User: The target is a bacterial type II toxin-antitoxin system HicA family toxin.

Target sequence: MTRLPSPTGEEIIKALSKIGFQPVSQRGSHVKLRHVDGRTTIVPIHKGESIGKGLTAKILRDVDISKEEFLLLLSQ

Starting antibody Fv, numbered sequentially along each chain: VH: QVQLVQSGAEVAKPGTSVKLSCKASGYTFTSHLMQWVKQRPGQGLEWIGTIYPKSGKAGYAQKFQGKATLTADKSSKTVYMHLSSLASEDSAVYYCARGSSGMLYVILYWGQGTSVTVSS VL: DIVMTQSHLSMSTSLGDPVSITCKASQDIFKFLAWYQQKPGQSPRRLIYSADTRDIGVPDRFTGSGAGTDFTFTISSVQAEDLAVYYCQQYFFFPNTFGGGTKLEIK

Here is the predicted structure of the unmutated complex.
């Protein structure tokens, strides 16, 4: 059983950029990511703070990738 | 090894259009974004936009909305840029470009450039 | 759009001297910044990415530093082949944007 990690917002943005997501706007701590194919998600950035597992899972659903794919992106 | 080979120089009259090509080789064509950059003579680099060949979807910098249109042909591994309503400010060298593996928006590979000259 | 400002359009230096080129972003781009070298008549070449990471094959006299909004590119000892225009580029926010370029001239 693979546990979902608790990365920072910056780590999530860096991981998702590897598959083509890029910030398009920011309101306060909330960064909107968009892929040219139309997928979007919102990632909060608080310096040094991890994103909770529930929000991380929501982000992965928004961008339509598996936990396993996400772990690979983080490890690169 | 990654190569981006662009079409030859174009000379065009104001008000017409041109279609530039960029043929990719040495990597999985659908796995990377293709970006385009403009450089007017003696001037700096301007980012135009990008296309994701897997979906055929493109995104553009606001300045180039309506001016540039990007398309991709998966079978020939070629990206095209159509420039419409040509004017003197469209005279430039145009580069296609691809990012690093794992950093799709950070350009690493550049085509050789295509010169477009708009003259009456 | 994020505005990238290189405050000097050109700089003159002597062989063997250090030179530093600055780049300022209009918003926090963290370390999502690259530096490119363009020699006369050539396509640009990436030297630095992630603000401070040299590409493979780039001499160690080229360094980058900074984060957030303020970035610096340094050549520790300028060589004749370093005659070029140097561009910064942010790649955090869509659309990507370049600085205006800084032309390095060798006296």
């Amino acid at each position: 059983m693979t546990r979902l990690p608790s990365p920072t917002g910056e780590e999530i943005i860096k991981a998702l950029s590897k598959i083509g997501f890029q910030p398009v706007s920011q309101r306060g701590s909330h960064v909107k990511l968009r892929h040219v194919d139309g997928r979007t998600t919102i990632v909060p950035i608080h310096k040094g703070e991890s994103i909770g597992k529930g929000l991380t899972a929501k982000i992965l659903r928004d961008v339509d990738i598996s936990k396993e794919e996400f772990l690979l992106l983080l490890s690169q | 090894q990654v190569q981006l080979v662009q079409s030859g120089a174009e000379v065009a009259k104001p008000g017409t259009s041109v279609k530039l090509s960029c043929k990719a080789s040495g990597y999985t064509f659908t796995s990377h974004l293709m970006q385009w950059v403009k450089q007017r003579p003696g001037q700096g680099l301007e980012w135009i936009g990008t296309i994701y060949p897997k979906s055929g979807k493109a995104g553009y910098a606001q300045k180039f909305q309506g001016k540039a249109t990007l398309t991709a042909d998966k079978s020939s591994k070629t990206v095209y840029m159509h420039l419409s309503s040509l004017a003197s400010e469209d005279s430039a060298v145009y580069y296609c470009a691809r990012g690093s593996s794992g950093m799709l928006y950070v350009i690493l590979y550049w085509g050789q450039g295509t010169s477009v000259t708009v003259s009456s | 759009d994020i505005v990238m400002t290189q405050s000097h359009l050109s700089m003159s230096t002597s062989l063997g001297d250090p030179v530093s080129i600055t780049c300022k972003a209009s918003q926090d781009i963290f370390k999502f910044l690259a530096w490119y070298q363009q020699k006369p008549g050539q396509s640009p070449r990436r030297l630095i990415y992630s603000a401070d990471t040299r590409d493979i094959g780039v001499p160690d006299r080229f360094t980058g530093s900074g984060a957030g909004t303020d970035f610096t590119f340094t050549i520790s000892s300028v060589q004749a082949e370093d005659l070029a225009v140097y561009y910064c580029q942010q790649y955090f926010f869509f659309p990507n944007t370049f600085g205006g370029g800084t032309k390095l001239e060798i006296k």

Advisor: Every structure and binding outcome discussed here is a computed prediction, not a measurement.

User: What does VH Met103→Gly do, in CDR-H3?

Advisor: Predicted affinity is higher. Met103 has no steady target contact, whereas Gly103 forms a backbone-to-backbone hydrogen bond with target Lys18, although VH Leu104 loses its packing on target Ile19. Glycine's small size and flexibility probably let the loop approach the target's helix. This variant becomes the parent sequence.

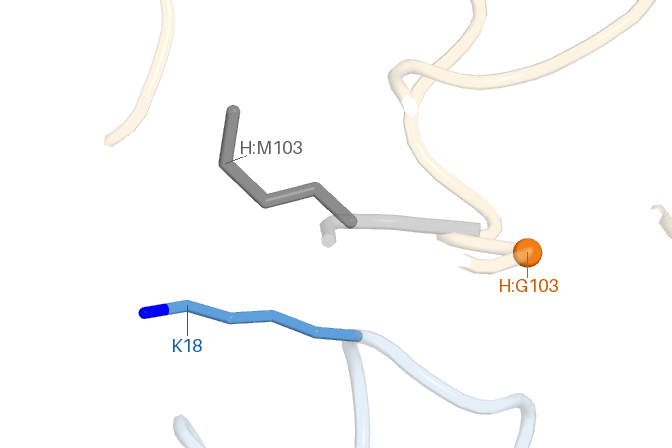
VH Met103→Gly near target Lys18, with the old side chain in gray, the new residue in orange and the target in blue. Only one of the repeated predictions is pictured each time, with dashes for its possible hydrogen bonds; only those that persist from model to model count as bonds in the text.

User: And VH Gly103→Pro?

Advisor: It is predicted to bind far more weakly, with no reliable pose. Proline restricts the backbone and lacks an amide hydrogen, either of which could disrupt the bond to target Lys18. Gly103 stays.

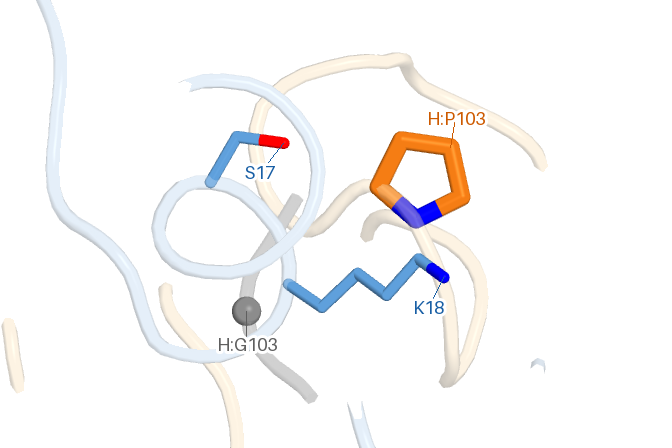
VH Gly103→Pro, overlaid on the parent's pose beside target Ser17 and Lys18.

User: What about VH Gly103→Asp with VL Phe93→Ile and Phe94→Leu, both in CDR-L3?

Advisor: Predicted binding is reduced. VH Asp103 trades the backbone bond to target Lys18 for a hydrogen bond to Ser17. VL Ile93 keeps target Pro23 and gains Val24, but gives up Ser25 and Gln26, while VL Leu94 preserves the old contacts. Other contacts shift too, so no single swap can be blamed. None is kept.

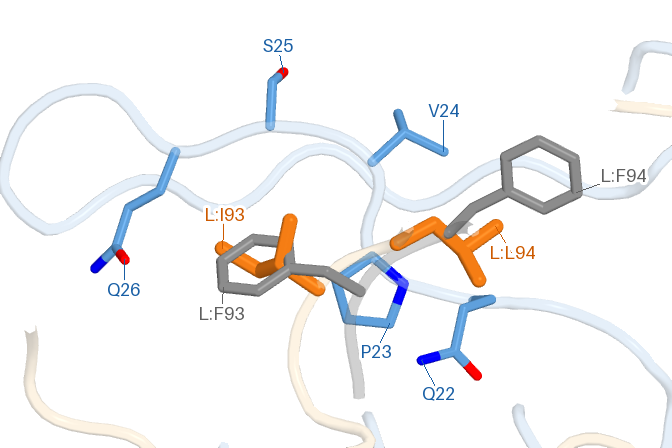
VL Phe93→Ile and Phe94→Leu beside target residues Gln22 through Gln26.

User: How does VH Leu33→Tyr in CDR-H1 fare with VH Lys57→Arg in CDR-H2?

Advisor: The pair underperforms badly in silico and is dropped. In the parent, VH Leu33 grazes target Gly20 and Val36, and VH Lys57 lies against target Asp37. The variant has no trustworthy pose, so crowding by the larger side chains is only a guess.

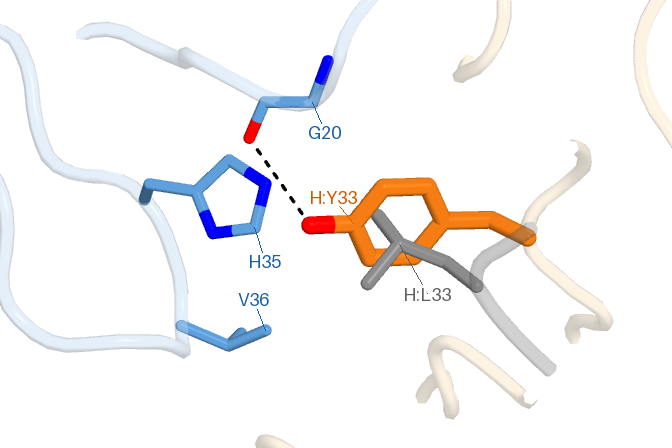
VH Leu33→Tyr with target Gly20, His35 and Val36.

User: What happens with VH Gly102→Pro in CDR-H3 and VL Phe30→Tyr in CDR-L1?

Advisor: The variant is predicted to bind more tightly. VH Pro102 only brushes target Lys18, as glycine does, and VL Tyr30 packs against target Glu10 and Ile45, as phenylalanine does. These contacts don't explain the gain, though proline may steady the loop. Both swaps enter the parent sequence.

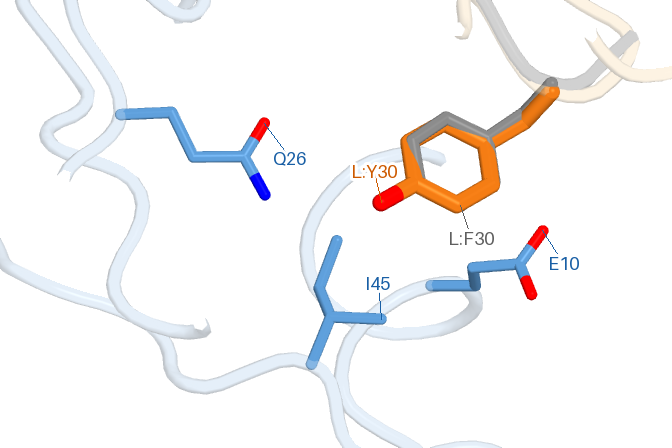
VL Phe30→Tyr with target Glu10, Gln26 and Ile45.

User: And VH His32→Phe in CDR-H1, with VH Val106→Ala and Leu108→Ala in CDR-H3?

Advisor: Together they are expected to enhance affinity. None of these positions steadily touches the target before or after. The effect may come indirectly through loop shape or packing within the antibody, and it can't be assigned to one swap. All three are carried forward.

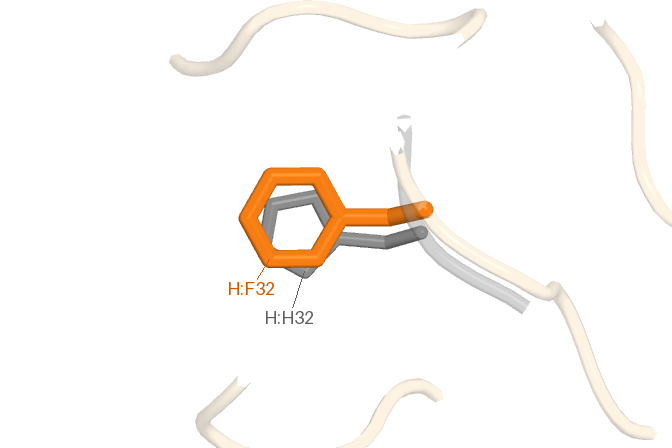
VH His32→Phe, with no target residue close enough to be drawn.

User: What does VH Tyr105→Val do, in CDR-H3?

Advisor: Predicted affinity is much lower. Tyr105 rests against target Gln22, while Val105 merely skims target Ser17. VH Leu104 picks up Gln22 and VL Tyr30 gains a hydrogen bond to target Gln26, but VH Thr50 loses target Val36. A short, branched side chain probably cannot replace the ring's reach and flat surface. The parent keeps tyrosine.

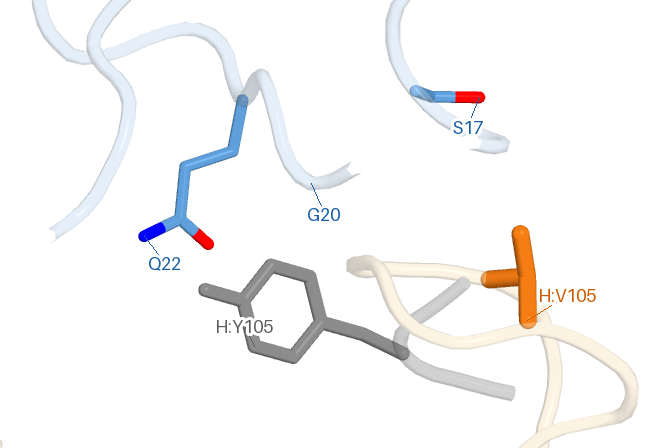
VH Tyr105→Val with target Ser17, Gly20 and Gln22.

User: How about VL Ser50→Asp, in CDR-L2?

Advisor: Predicted binding is essentially unchanged. Serine makes only glancing contact with target Lys14, whereas aspartate forms a salt bridge with it. The cost of pulling water away from both charges may cancel their attraction. The swap is not adopted.

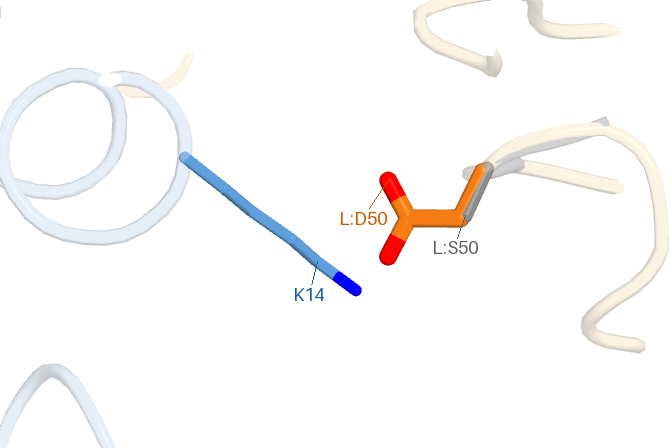
VL Ser50→Asp beside target Lys14.

User: What comes of VH Tyr52→Asn, VH Ser101→Trp and VL Phe92→Asp together?

Advisor: They are expected to reduce affinity sharply, and no dependable pose emerges. In the parent, VH Tyr52 in CDR-H2 packs against target His35 and Asp37, and VH Ser101 in CDR-H3 hydrogen-bonds to the backbone of target Lys18. VL Phe92 in CDR-L3 covers target Ile13 and Pro23. Losing a ring, adding bulk or placing a charge on a nonpolar patch could each hurt. The parent stands.

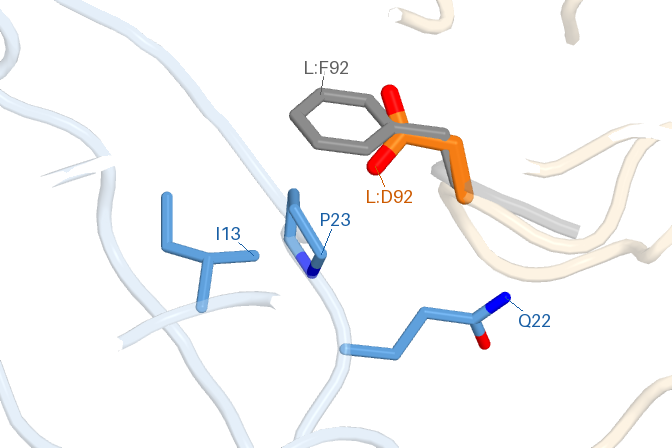
VL Phe92→Asp, overlaid on the parent's pose near target Ile13, Gln22 and Pro23.

User: And VH Thr50→Met in CDR-H2 with VH Ser101→Asp?

Advisor: This variant underperforms in silico. VH Met50 still packs against target Val36, which VH Lys57 now also touches. VH Asp101 stays against target Lys18 but loses the hydrogen bond to its backbone, perhaps because aspartate lacks serine's hydroxyl donor. Either swap could be responsible, and neither is retained.

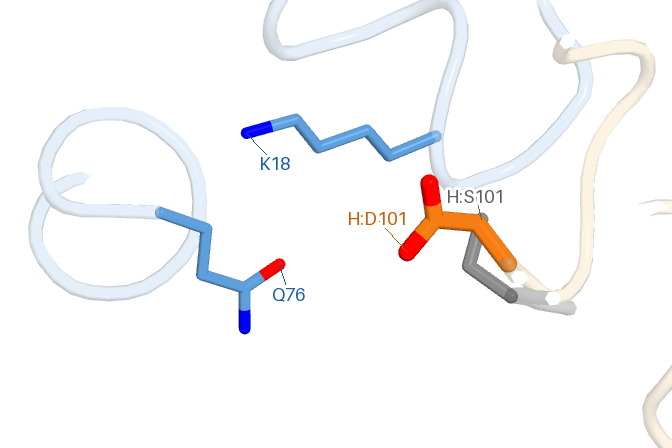
VH Ser101→Asp with target Lys18 and Gln76.

User: What about VH Thr50→Ile alone?

Advisor: It is predicted to bind more weakly. Isoleucine meets target Val36 just as threonine does. Elsewhere, VH Tyr105 gains target Gly20, and VL Phe94 loses its packing on target Gln22. A larger, more hydrophobic residue may nudge its neighbors out of place, which would also fit the methionine variant. Thr50 remains.

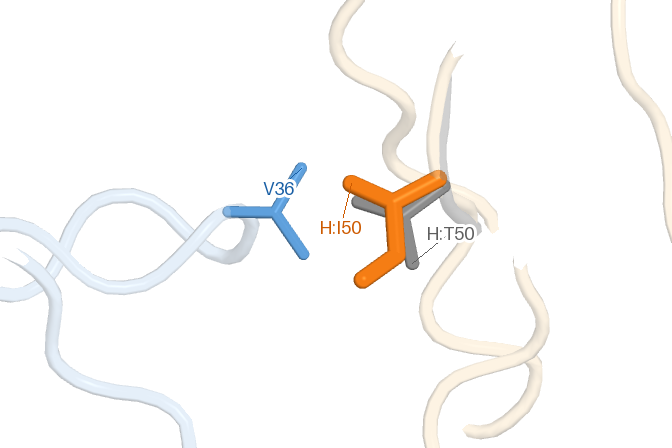
VH Thr50→Ile beside target Val36.

User: What do VH Tyr105→Phe and VL Tyr30→Phe do?

Advisor: Predicted affinity stays about level. VH Phe105 keeps target Gln22 and adds Gly20, while VL Phe30 keeps target Glu10 and Ile45. The rings seem to matter more than the hydroxyls, which hints, without proving, that VH Pro102 supplies the earlier gain. The parent retains both tyrosines.

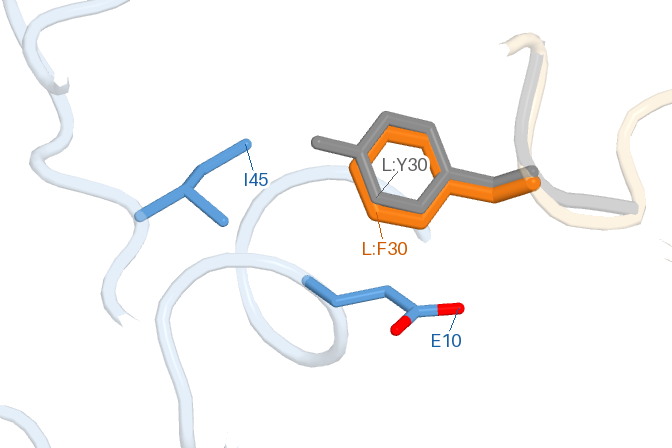
VL Tyr30→Phe with target Glu10 and Ile45.

User: How does VH Leu104→Glu fare with VL Phe94→Gln and Asn96→Arg?

Advisor: Predicted binding is greatly reduced. VH Leu104 in CDR-H3 lightly touches target Ser17 and Lys18, while Glu104 makes a backbone hydrogen bond with Ser17. In CDR-L3, Gln94 keeps its contacts with target Gln22 and Pro23, and Arg96 still hydrogen-bonds to Gln22 and now packs against it. VH Thr50 loses target Val36, but further hydrogen bonds appear elsewhere, so the contacts explain little. Burying new charged and polar groups may be costly. The swaps are discarded.

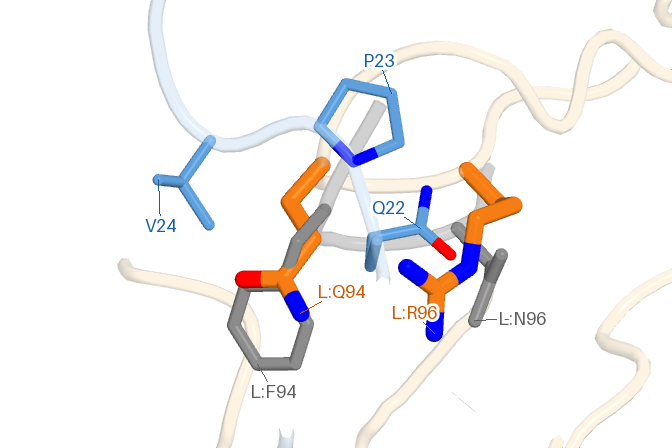
VL Phe94→Gln and Asn96→Arg with target Gln22, Pro23 and Val24.

User: And VH Ala58→Gly in CDR-H2 with VL Phe94→Leu?

Advisor: The variant performs about like the parent in silico. VH position 58 grazes target Val36 either way. VL Leu94 keeps the packing on target Gln22 and the backbone bond with Pro23, and adds Val24. VH Thr50 loses target Val36, while VH Lys57 gains a bond to the backbone of target Asp37. Leucine seems tolerated, plausibly because a main-chain bond needs no ring. Neither swap is carried forward.

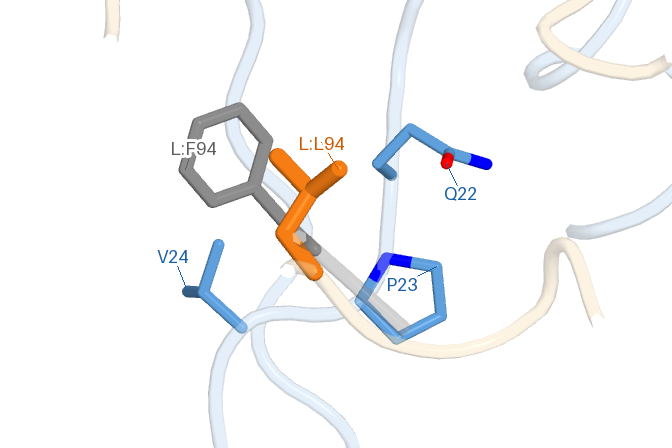
VL Phe94→Leu with target Gln22, Pro23 and Val24.

User: What about VH Tyr105→Thr with VL Phe93→Tyr?

Advisor: Predicted affinity is far lower, and the complex cannot be modelled with confidence. In the parent, VH Tyr105 lies against target Gln22 and VL Phe93 against target Pro23. Threonine is short and branched like valine, making it the likelier cause, though VL Tyr93 may contribute. The parent sequence is unchanged.

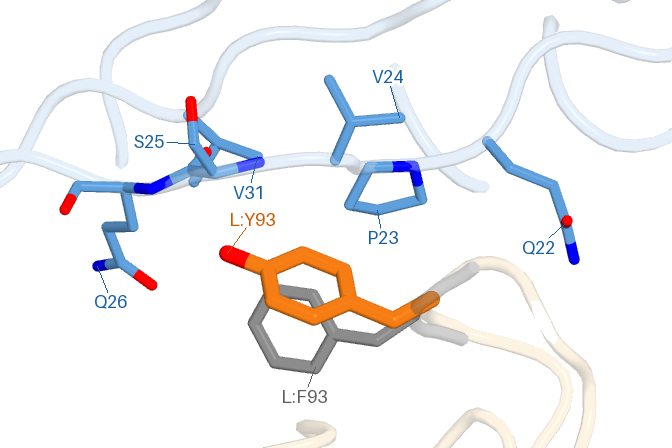
VL Phe93→Tyr with target Gln22 through Gln26 and Val31.

User: Which design comes out best overall?

Advisor: It is the one carrying VH His32→Phe, Gly102→Pro, Met103→Gly, Val106→Ala and Leu108→Ala, plus VL Phe30→Tyr. It is predicted to bind far more tightly than the starting antibody, with a confidently modelled interface.

Its sequence is: VH: QVQLVQSGAEVAKPGTSVKLSCKASGYTFTSFLMQWVKQRPGQGLEWIGTIYPKSGKAGYAQKFQGKATLTADKSSKTVYMHLSSLASEDSAVYYCARGSSPGLYAIAYWGQGTSVTVSS VL: DIVMTQSHLSMSTSLGDPVSITCKASQDIYKFLAWYQQKPGQSPRRLIYSADTRDIGVPDRFTGSGAGTDFTFTISSVQAEDLAVYYCQQYFFFPNTFGGGTKLEIK

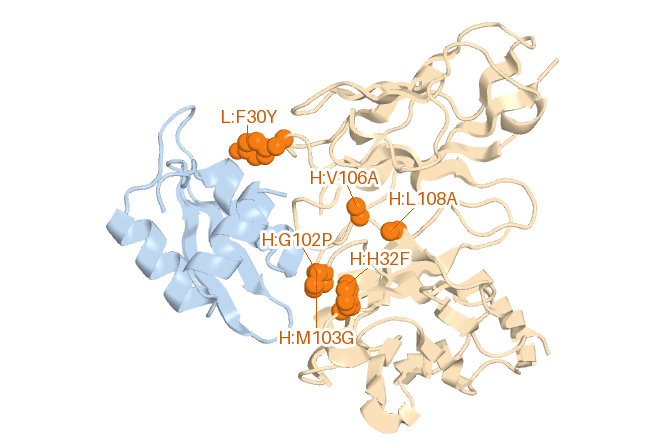
The final complex, with the target in pale blue, the antibody in pale orange and side chains that differ from the start as orange spheres.

User: So what does this target want from a binder?

Advisor: The predictions favor a close fit to its backbone, surrounded by aromatic packing. At target Lys18, they favor glycine at VH 103 and serine at VH 101, both hydrogen-bonding to the main chain. Proline at VH 102, alanines at VH 106 and 108, and phenylalanine at VH 32 may support that fit indirectly.

On the target's strand, Gln22 takes a ring at VH 105, either tyrosine or phenylalanine, and hydrogen bonds from VL Tyr91 and Asn96. Target Pro23 pairs with the backbone of VL 94, where phenylalanine or leucine serves, and packs against VL Phe92 and Phe93. Around this center, VL Phe32 and Phe92 cover target Ile13, a ring at VL 30 meets target Glu10 and Ile45, and VH Thr50, Tyr52 and Lys57 hold target His35 through Asp37, though several of these are never varied alone.

The predictions disfavor proline at VH 103, short branched residues at VH 105 and larger hydrophobic residues at VH 50. Less certainly, since those swaps come in groups, they disfavor bulk at VH 33 or 101 and new charges near target Ile13, Ser17, Lys18 and Gln22. Even a salt bridge to target Lys14 brings no predicted gain.